The target is a DUF370 domain-containing protein, or one domain of it, with the sequence: MFIHLGGDVIIRSKEIIAILDRDVGDMSVITKDYLKSEKERKKCTVISQDFTKSIVITDEVVYLSPVSSLTLNKRAQAVSELELQLSTEED

The starting design is a 67-residue minibinder: NSFFFLGFAYVNIEKLKKLAKKYGQEDKFDELEKIMKKMEKSEPSKKDMDKFLKPLIEIAEAARKNQ

Computed backbone of the complex, before any changes:
């Protein structure tokens, strides 16, 4: 199942390792260094040049998303509920 | 596909455990679990956040470098 991260970016929910609030990137040297390293490796995708509200860590790349971590979790929860319903109905 | 809420993050614990096992990082996942349980019981501090993020990022980096 897929989750919209903003702009034209849609990923599979199973790819997501973690969704961090943007403030974590500002407050955590560990997170800041990680993002810098991933950008240098071209493994960091900035979805909106105007602003970032969340940091989405996945299997392949890190996304800087203009959508808040709260909203992305709500989207992921709604997708999981739909997946459960579709599995039941398709039997 | 359950995410645990930690005040500053939503974390796919099942996936993180699988990645830790695949890339030999189980000690880091065990550390993560202990910190998560502490944060569930009390308000997370900035220090607790850093203690959680370090092993999480190490597991994620191990997975990405080997894919």
């Amino acid at each position: 199942m897929f989750i919209h991260l903003g702009g034209d970016v849609i990923i599979r929910s199973k790819e997501i390792i973690a969704i961090l609030d943007r403030d974590v990137g500002d407050m955590s040297v560990i997170t800041k260094d990680y993002l810098k390293s991933e950008k240098e490796r071209k493994k960091c995708t900035v979805i909106s040049q105007d602003f970032t509200k969340s940091i989405v860590i996945t299997d392949e790349v890190v996304y800087l998303s203009p959508v808040s971590s709260l909203t992305l979790n709500k989207r992921a929860q709604a997708v999981s509920e739909l997946e459960l319903q579709l599995s039941t109905e398709e039997d | 596909n359950s995410f645990f809420f930690l005040g500053f993050a939503y974390v796919n614990i099942e996936k993180l455990k699988k990645l830790a096992k695949k890339y030999g990082q189980e000690d880091k996942f065990d550390e993560l679990e202990k910190i998560m349980k502490k944060m569930e019981k009390s308000e997370p501090s900035k220090k607790d956040m850093d203690k959680f993020l370090k092993p999480l990022i190490e597991i994620a980096e191990a997975a990405r470098k080997n894919q």

The site centers on a target strand, Ile17 to Asp21, which pairs with the binder's second strand and the loop before it. The binder's third helix lies against target Met27, Ile30 and Tyr34, while its strands reach the target helix bearing Ser69 and Asn73. All structures and outcomes here come from computational prediction rather than experiment.

Each variant is made from the template, the best design so far, and its mutations are carried forward only if it ranks higher. Residues belong to the binder unless assigned to the target.

## Variant 1

Tyr10→Gln, Lys15→Ile, Leu53→Val and Arg64→Leu together rank lower than the starting template. The aliphatic replacements at 15 and 64 give up salt bridges to target Asp59 and Glu38, and the shorter Val53 touches target Thr31 instead of Leu20. Any of these losses could contribute.

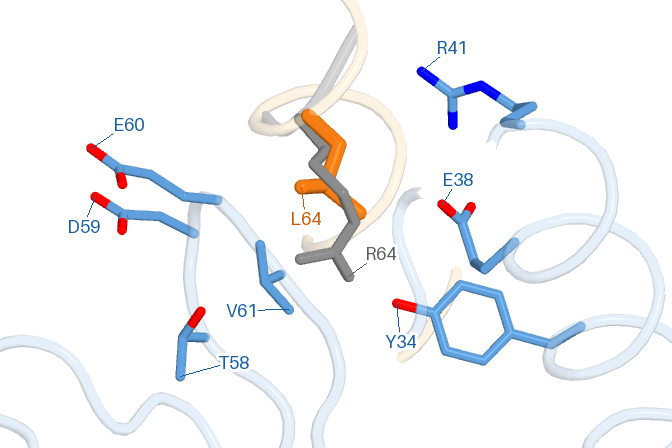
Arg64→Leu is shown with the old side chain gray, the new one orange, and target residues, including Tyr34, Glu38 and Asp59, blue. The close-ups each come from a single predicted structure, whose polar contacts are dashed; only those that persist from model to model count as bonds in the text.

## Variant 2

Ala9→Arg with Ile57→Ala is predicted to bind worse. The pose shifts: Arg9 takes over Tyr10's backbone hydrogen bond to target Ile19, and Gly7 takes Phe8's to target Asp21. Ala57 no longer reaches target Ile30. Both the slipped strand pairing and the thinner packing are plausible costs.

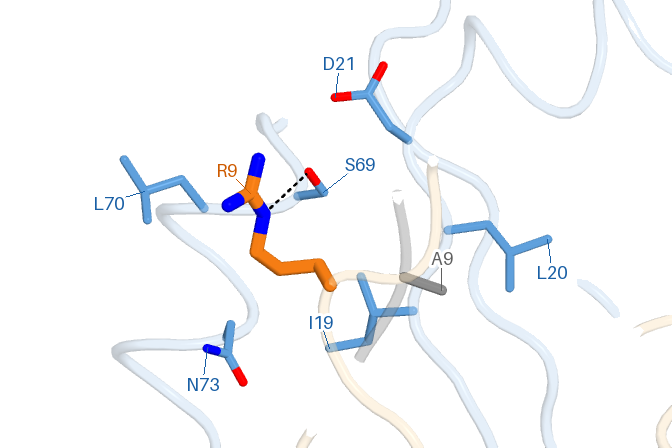
Ala9→Arg is shown with target Ile19, Leu20, Ser69 and Asn73.

## Variant 3

The calculation disfavors Lys15→Asp with Leu56→Phe. On the first helix, Lys15 lay along target Lys14 to Ile17 and paired with target Asp59; the short, acidic Asp15 loses nearly all of this. Phe56 adds contact with target Ile17 and Ile57, but Leu53 leaves target Leu20.

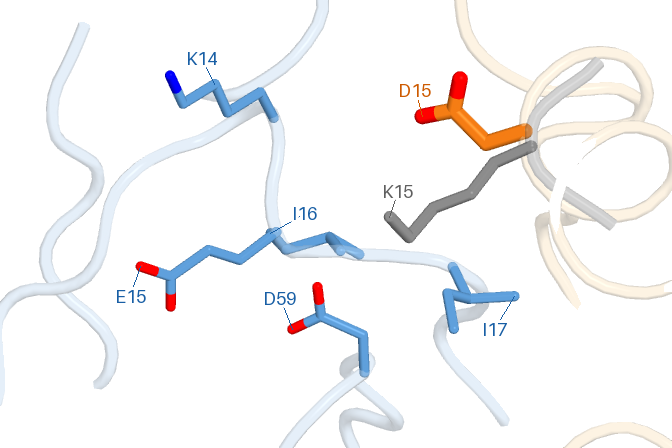
Lys15→Asp appears beside target Lys14, Ile16, Ile17 and Asp59.

## Variant 4

Phe8→Asn, Asp50→Asn and Lys54→Leu give a poorer predicted binder. In the loop, Asn8 keeps the backbone bond to target Asp21 but loses the ring's packing against target Val24, a possible cause. Asn50 drops the hydrogen bond to target Ser28, while Leu54 still meets target Ile30.

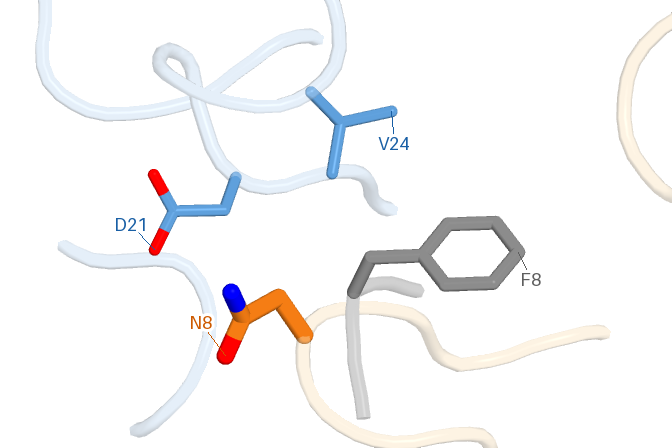
Phe8→Asn is drawn with target Asp21 and Val24.

## Variant 5

Asn1→Ser, Tyr10→Leu, Leu19→Ile and Ala60→Leu rank higher, and this variant becomes the template. On the third helix, Leu60 packs against target Ile17, Tyr34 and Ile57, which alanine only grazed. Leu10 preserves the strand pairing and trades contact with target Ser69 and Leu70 for target Ile19; contacts at 1 and 19 are unchanged. Filling the hydrophobic space at 60 is a likely benefit, although no variant isolates it.

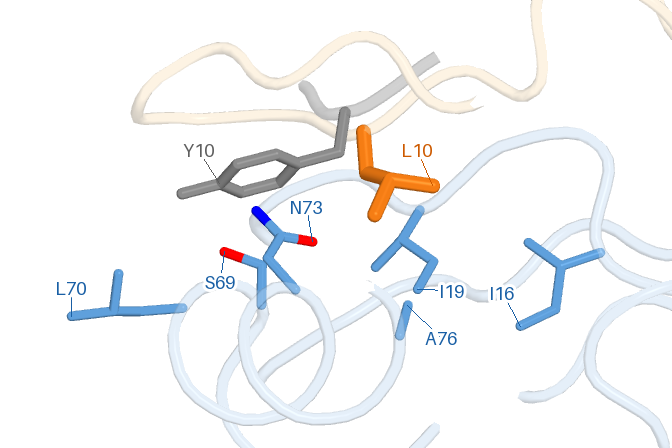
Tyr10→Leu is shown among target Ile19, Ser69, Leu70 and Asn73.

## Variant 6

Phe8→Tyr with Ile19→Glu is predicted to weaken binding. Tyr8 retains the contacts of phenylalanine, whereas Glu19, on the first helix, loses hold of target Ile17. A carboxylate probably suits that nonpolar partner poorly.

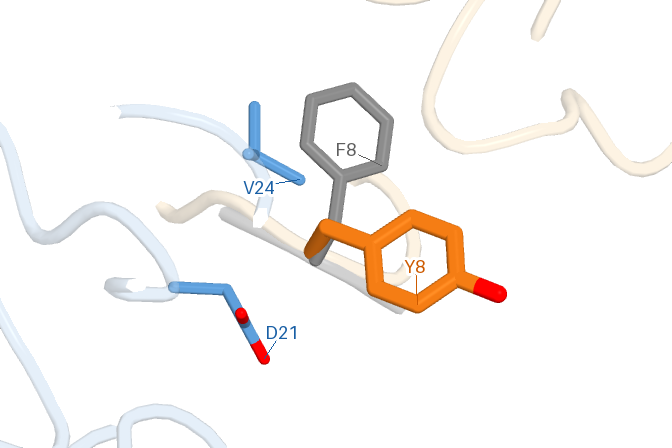
Phe8→Tyr appears with target Asp21 and Val24.

## Variant 7

Ala9→Asp with Leu53→Phe ranks lower. Asp9 hydrogen-bonds to the backbone of target Asp21, and Phe8's backbone switches from that residue to target Ser69 and Asn73. Phe53 keeps target Leu20 but loses target Val24. The disturbed strand edge may be part of the cost.

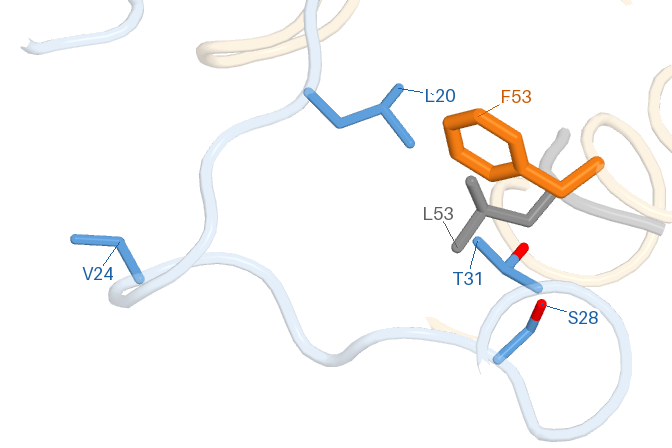
Leu53→Phe is drawn with target Leu20, Val24, Ser28 and Thr31.

## Variant 8

Val11→Thr, Leu60→Tyr and Glu61→Ser are strongly disfavored by the calculation. The complex cannot be modelled reliably, so there are no new contacts to interpret. Leu60 and Glu61 both rested against target Tyr34, and tyrosine may be too bulky at 60, but this is conjecture.

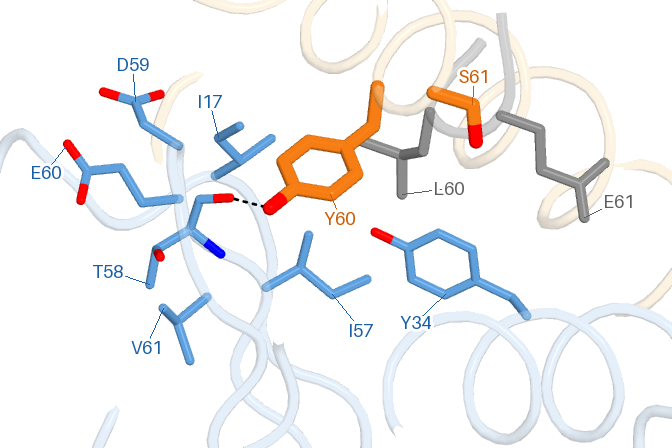
Leu60→Tyr and Glu61→Ser are shown with target Ile17, Tyr34 and Ile57.

## Variant 9

Phe5→Ser, Lys15→Phe and Ile57→Tyr leave predicted binding about the same, so the template stays. Ser5 gives up packing against target Asn73 and Gln77. Phe15 loses the salt bridge yet still covers target Glu15 and Ile17, and Tyr57 adds contact with target Leu20 and a hydrogen bond to target Thr31. Gains and losses may cancel.

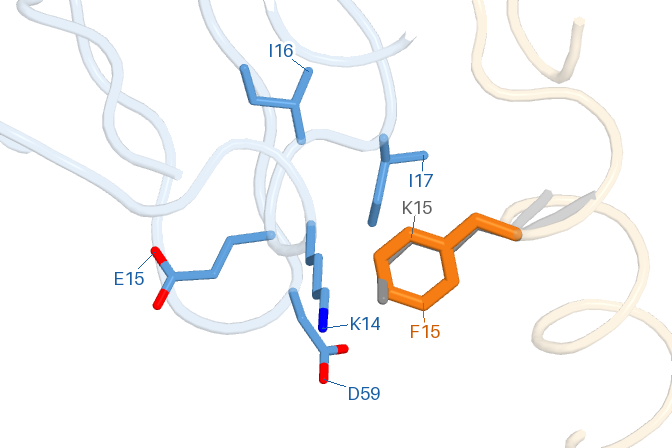
Lys15→Phe appears beside target Glu15, Ile17 and Asp59.

## Variant 10

With Phe5→Leu, Leu6→Asn and Leu53→His, the ranking is essentially unchanged. On the first strand, Leu5 leaves the target and Asn6 remains peripheral, while Phe4 picks up target Gln77. His53 exchanges packing against target Leu20 and Val24 for hydrogen bonds to target Ser28 and Thr31, suggesting that polar contacts can compensate here.

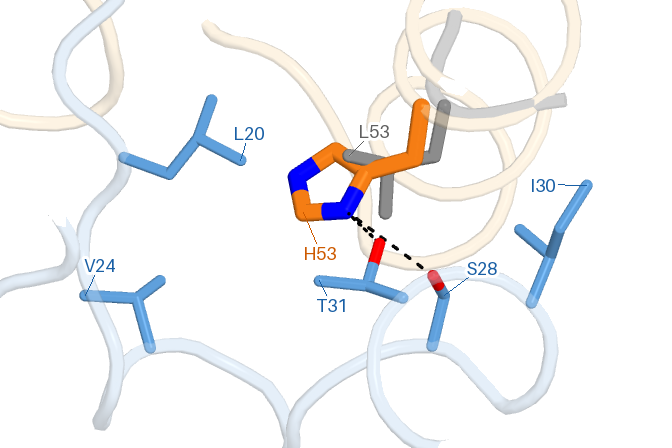
Leu53→His is shown among target Leu20, Val24, Ser28 and Thr31.

## Variant 11

Phe3→Tyr, Phe52→Leu and Arg64→Glu make a poorer predicted binder. Tyr3 leaves target Ile16 to bond with the backbone of target Ser13, and Leu52 loses target Leu20. Glu64 forms salt bridges with target Arg41 and Lys43 but sits near target Glu38, formerly arginine's partner. Repulsion or lost hydrophobic contact could outweigh the new pairs.

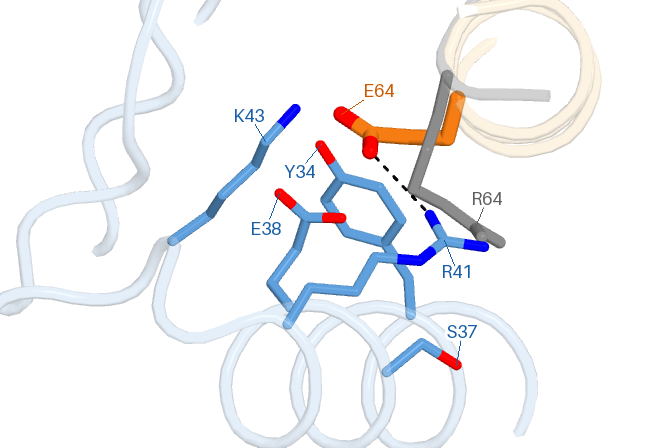
Arg64→Glu is drawn with target Glu38, Arg41 and Lys43.

## Variant 12

Lys46→Tyr with Ile57→His ranks about level with the template. Tyr46 lies against target Met27, as lysine did. His57 keeps target Ile30 and Tyr34 and hydrogen-bonds to target Thr31, so this position seems to accept polar rings that maintain its packing.

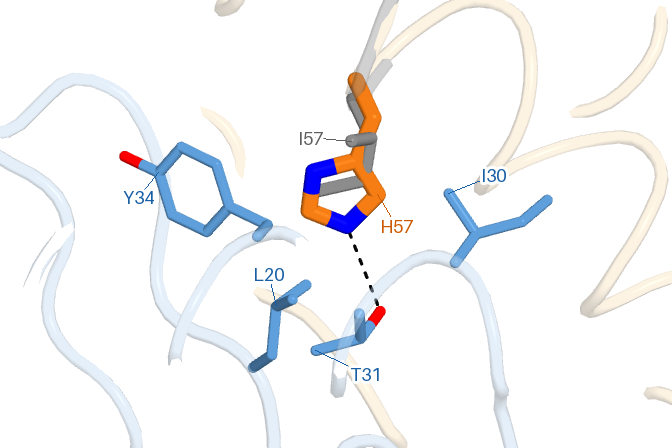
Ile57→His appears with target Ile30, Thr31 and Tyr34.

## Variant 13

Phe5→His with Gln67→Arg is predicted to bind worse. His5 retains target Gln77 but loses target Asn73, and the terminal Arg67 pairs with target Glu38 while approaching the like charge of target Arg41. Other variants shed contacts at 5 without a net penalty, so the contacts offer no clear explanation.

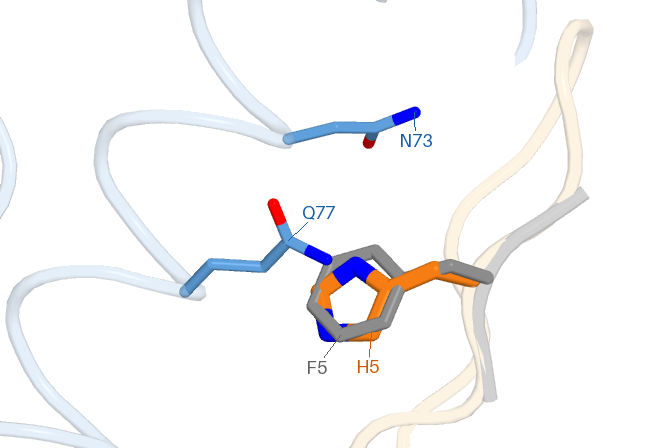
Phe5→His is shown with target Asn73 and Gln77.

## Variant 14

The calculation neither favors nor disfavors Phe5→Gln with Leu10→Thr. Both new residues add hydrogen bonds to target Asn73, where their predecessors only packed, and Thr10 keeps the backbone pairing with target Ile19. The target's amide apparently accommodates polar neighbors as well as nonpolar ones.

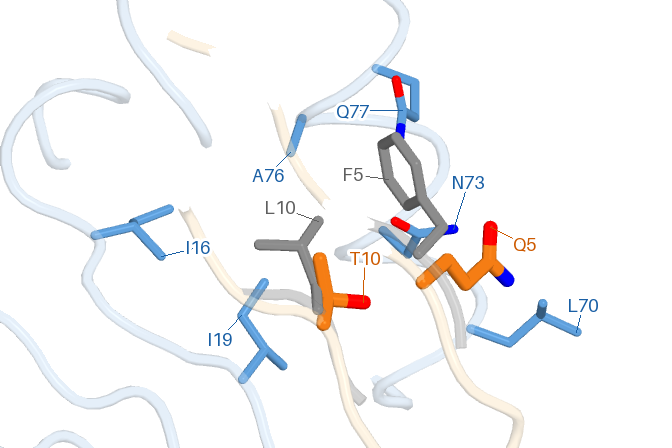
Leu10→Thr and Phe5→Gln are drawn with target Ile19, Asn73 and Gln77.

## Variant 15

Phe5→Val, Met49→Lys and Ala63→Lys are predicted to strengthen binding, and all three enter the template. Late in the third helix, Lys63 hydrogen-bonds to the backbone of target Asp59, where alanine made no lasting contact. Val5, a good strand former, keeps target Gln77, and Lys49 still meets target Val24. The added bond may explain the gain, though it is not tested alone.

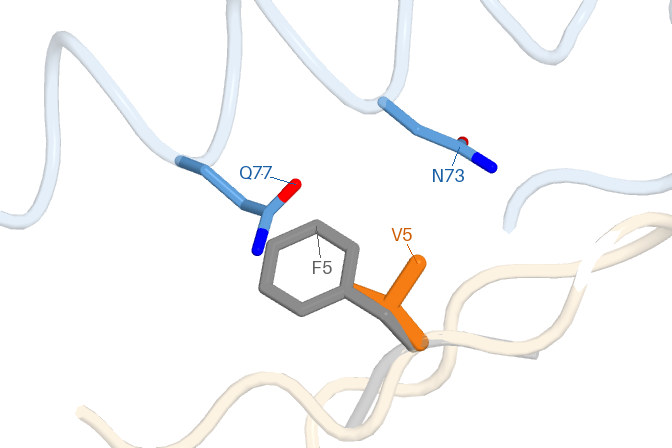
Phe5→Val appears beside target Asn73 and Gln77.

## Variant 16

Leu10→Phe, Asn12→Asp and Glu61→Lys rank lower than the new template. Phe10 adds contact with target Ser69 and Leu70, but Lys61 only brushes target Tyr34. Asp12, lacking asparagine's amide donor, loses the hydrogen bond to the backbone of target Ile16 along with packing against target Ile17, which plausibly loosens this end of the strand.

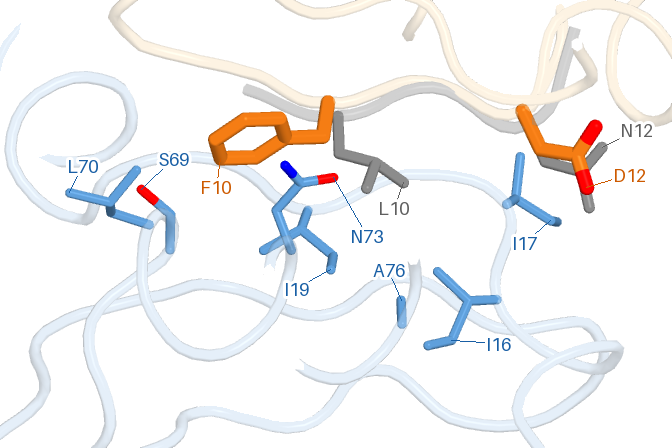
Leu10→Phe and Asn12→Asp are shown with target Ile16, Ile17, Ile19 and Asn73.

## Variant 17

Lys46→Glu with Asp50→Ile yields a better predicted binder, and both mutations are kept. Glu46 maintains contact with target Met27, and Ile50 now packs against that methionine, which aspartate hardly reached. Leu53 also gains target Ser28. A hydrophobic partner for the methionine is a reasonable explanation, although the charge reversal at 46 may contribute.

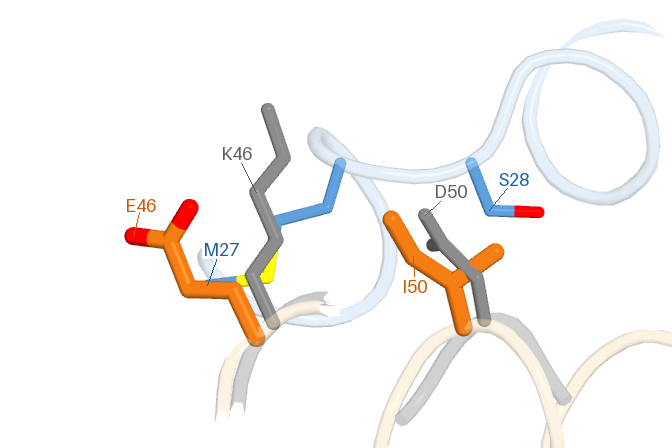
Lys46→Glu and Asp50→Ile are drawn with target Met27 and Ser28.

## The resulting design

Variant 17 is the best design overall and ranks far higher than the start. It combines the mutations of variants 5, 15 and 17: SSFFVLGFALVNIEKLKKIAKKYGQEDKFDELEKIMKKMEKSEPSEKDKIKFLKPLIEILEAKRKNQ

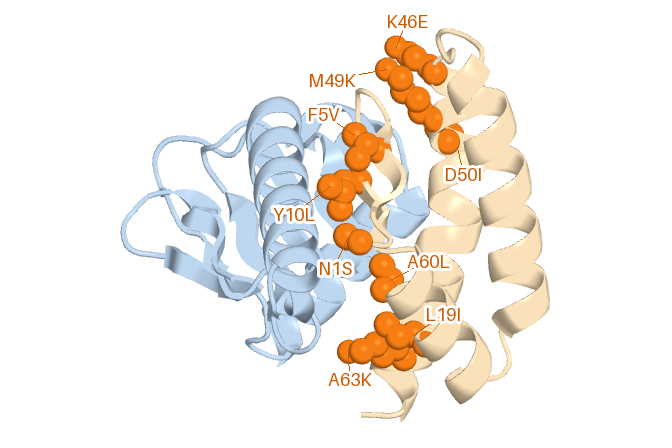
The final complex is shown with the target pale blue, the binder pale orange, and side chains that differ from the start as orange spheres.

The predictions favor a binder whose positions 8, 10 and 12 pair through the backbone with target Asp21, Ile19 and Ile17. Because mutations were made in groups, side-chain preferences remain inferences. Along this edge they point to phenylalanine at 8, alanine at 9, leucine or threonine at 10 and asparagine at 12. Target Ile17 is best covered by a long or aromatic residue at 15 and an aliphatic one at 19.

On the third helix, the predictions favor aliphatic side chains at 50, 53, 57 and 60, facing target Met27, Leu20, Ile30 and Tyr34, followed by lysine at 63 and arginine at 64. Rings that hydrogen-bond to target Thr31 appear tolerated at 53 and 57, and position 5 accepts varied side chains. The changes to avoid are those that accompany poorer predicted binding: charge at 9, acidic residues at 12, 15, 19 or 64, alanine at 57 and, more tentatively, a bulky ring at 60.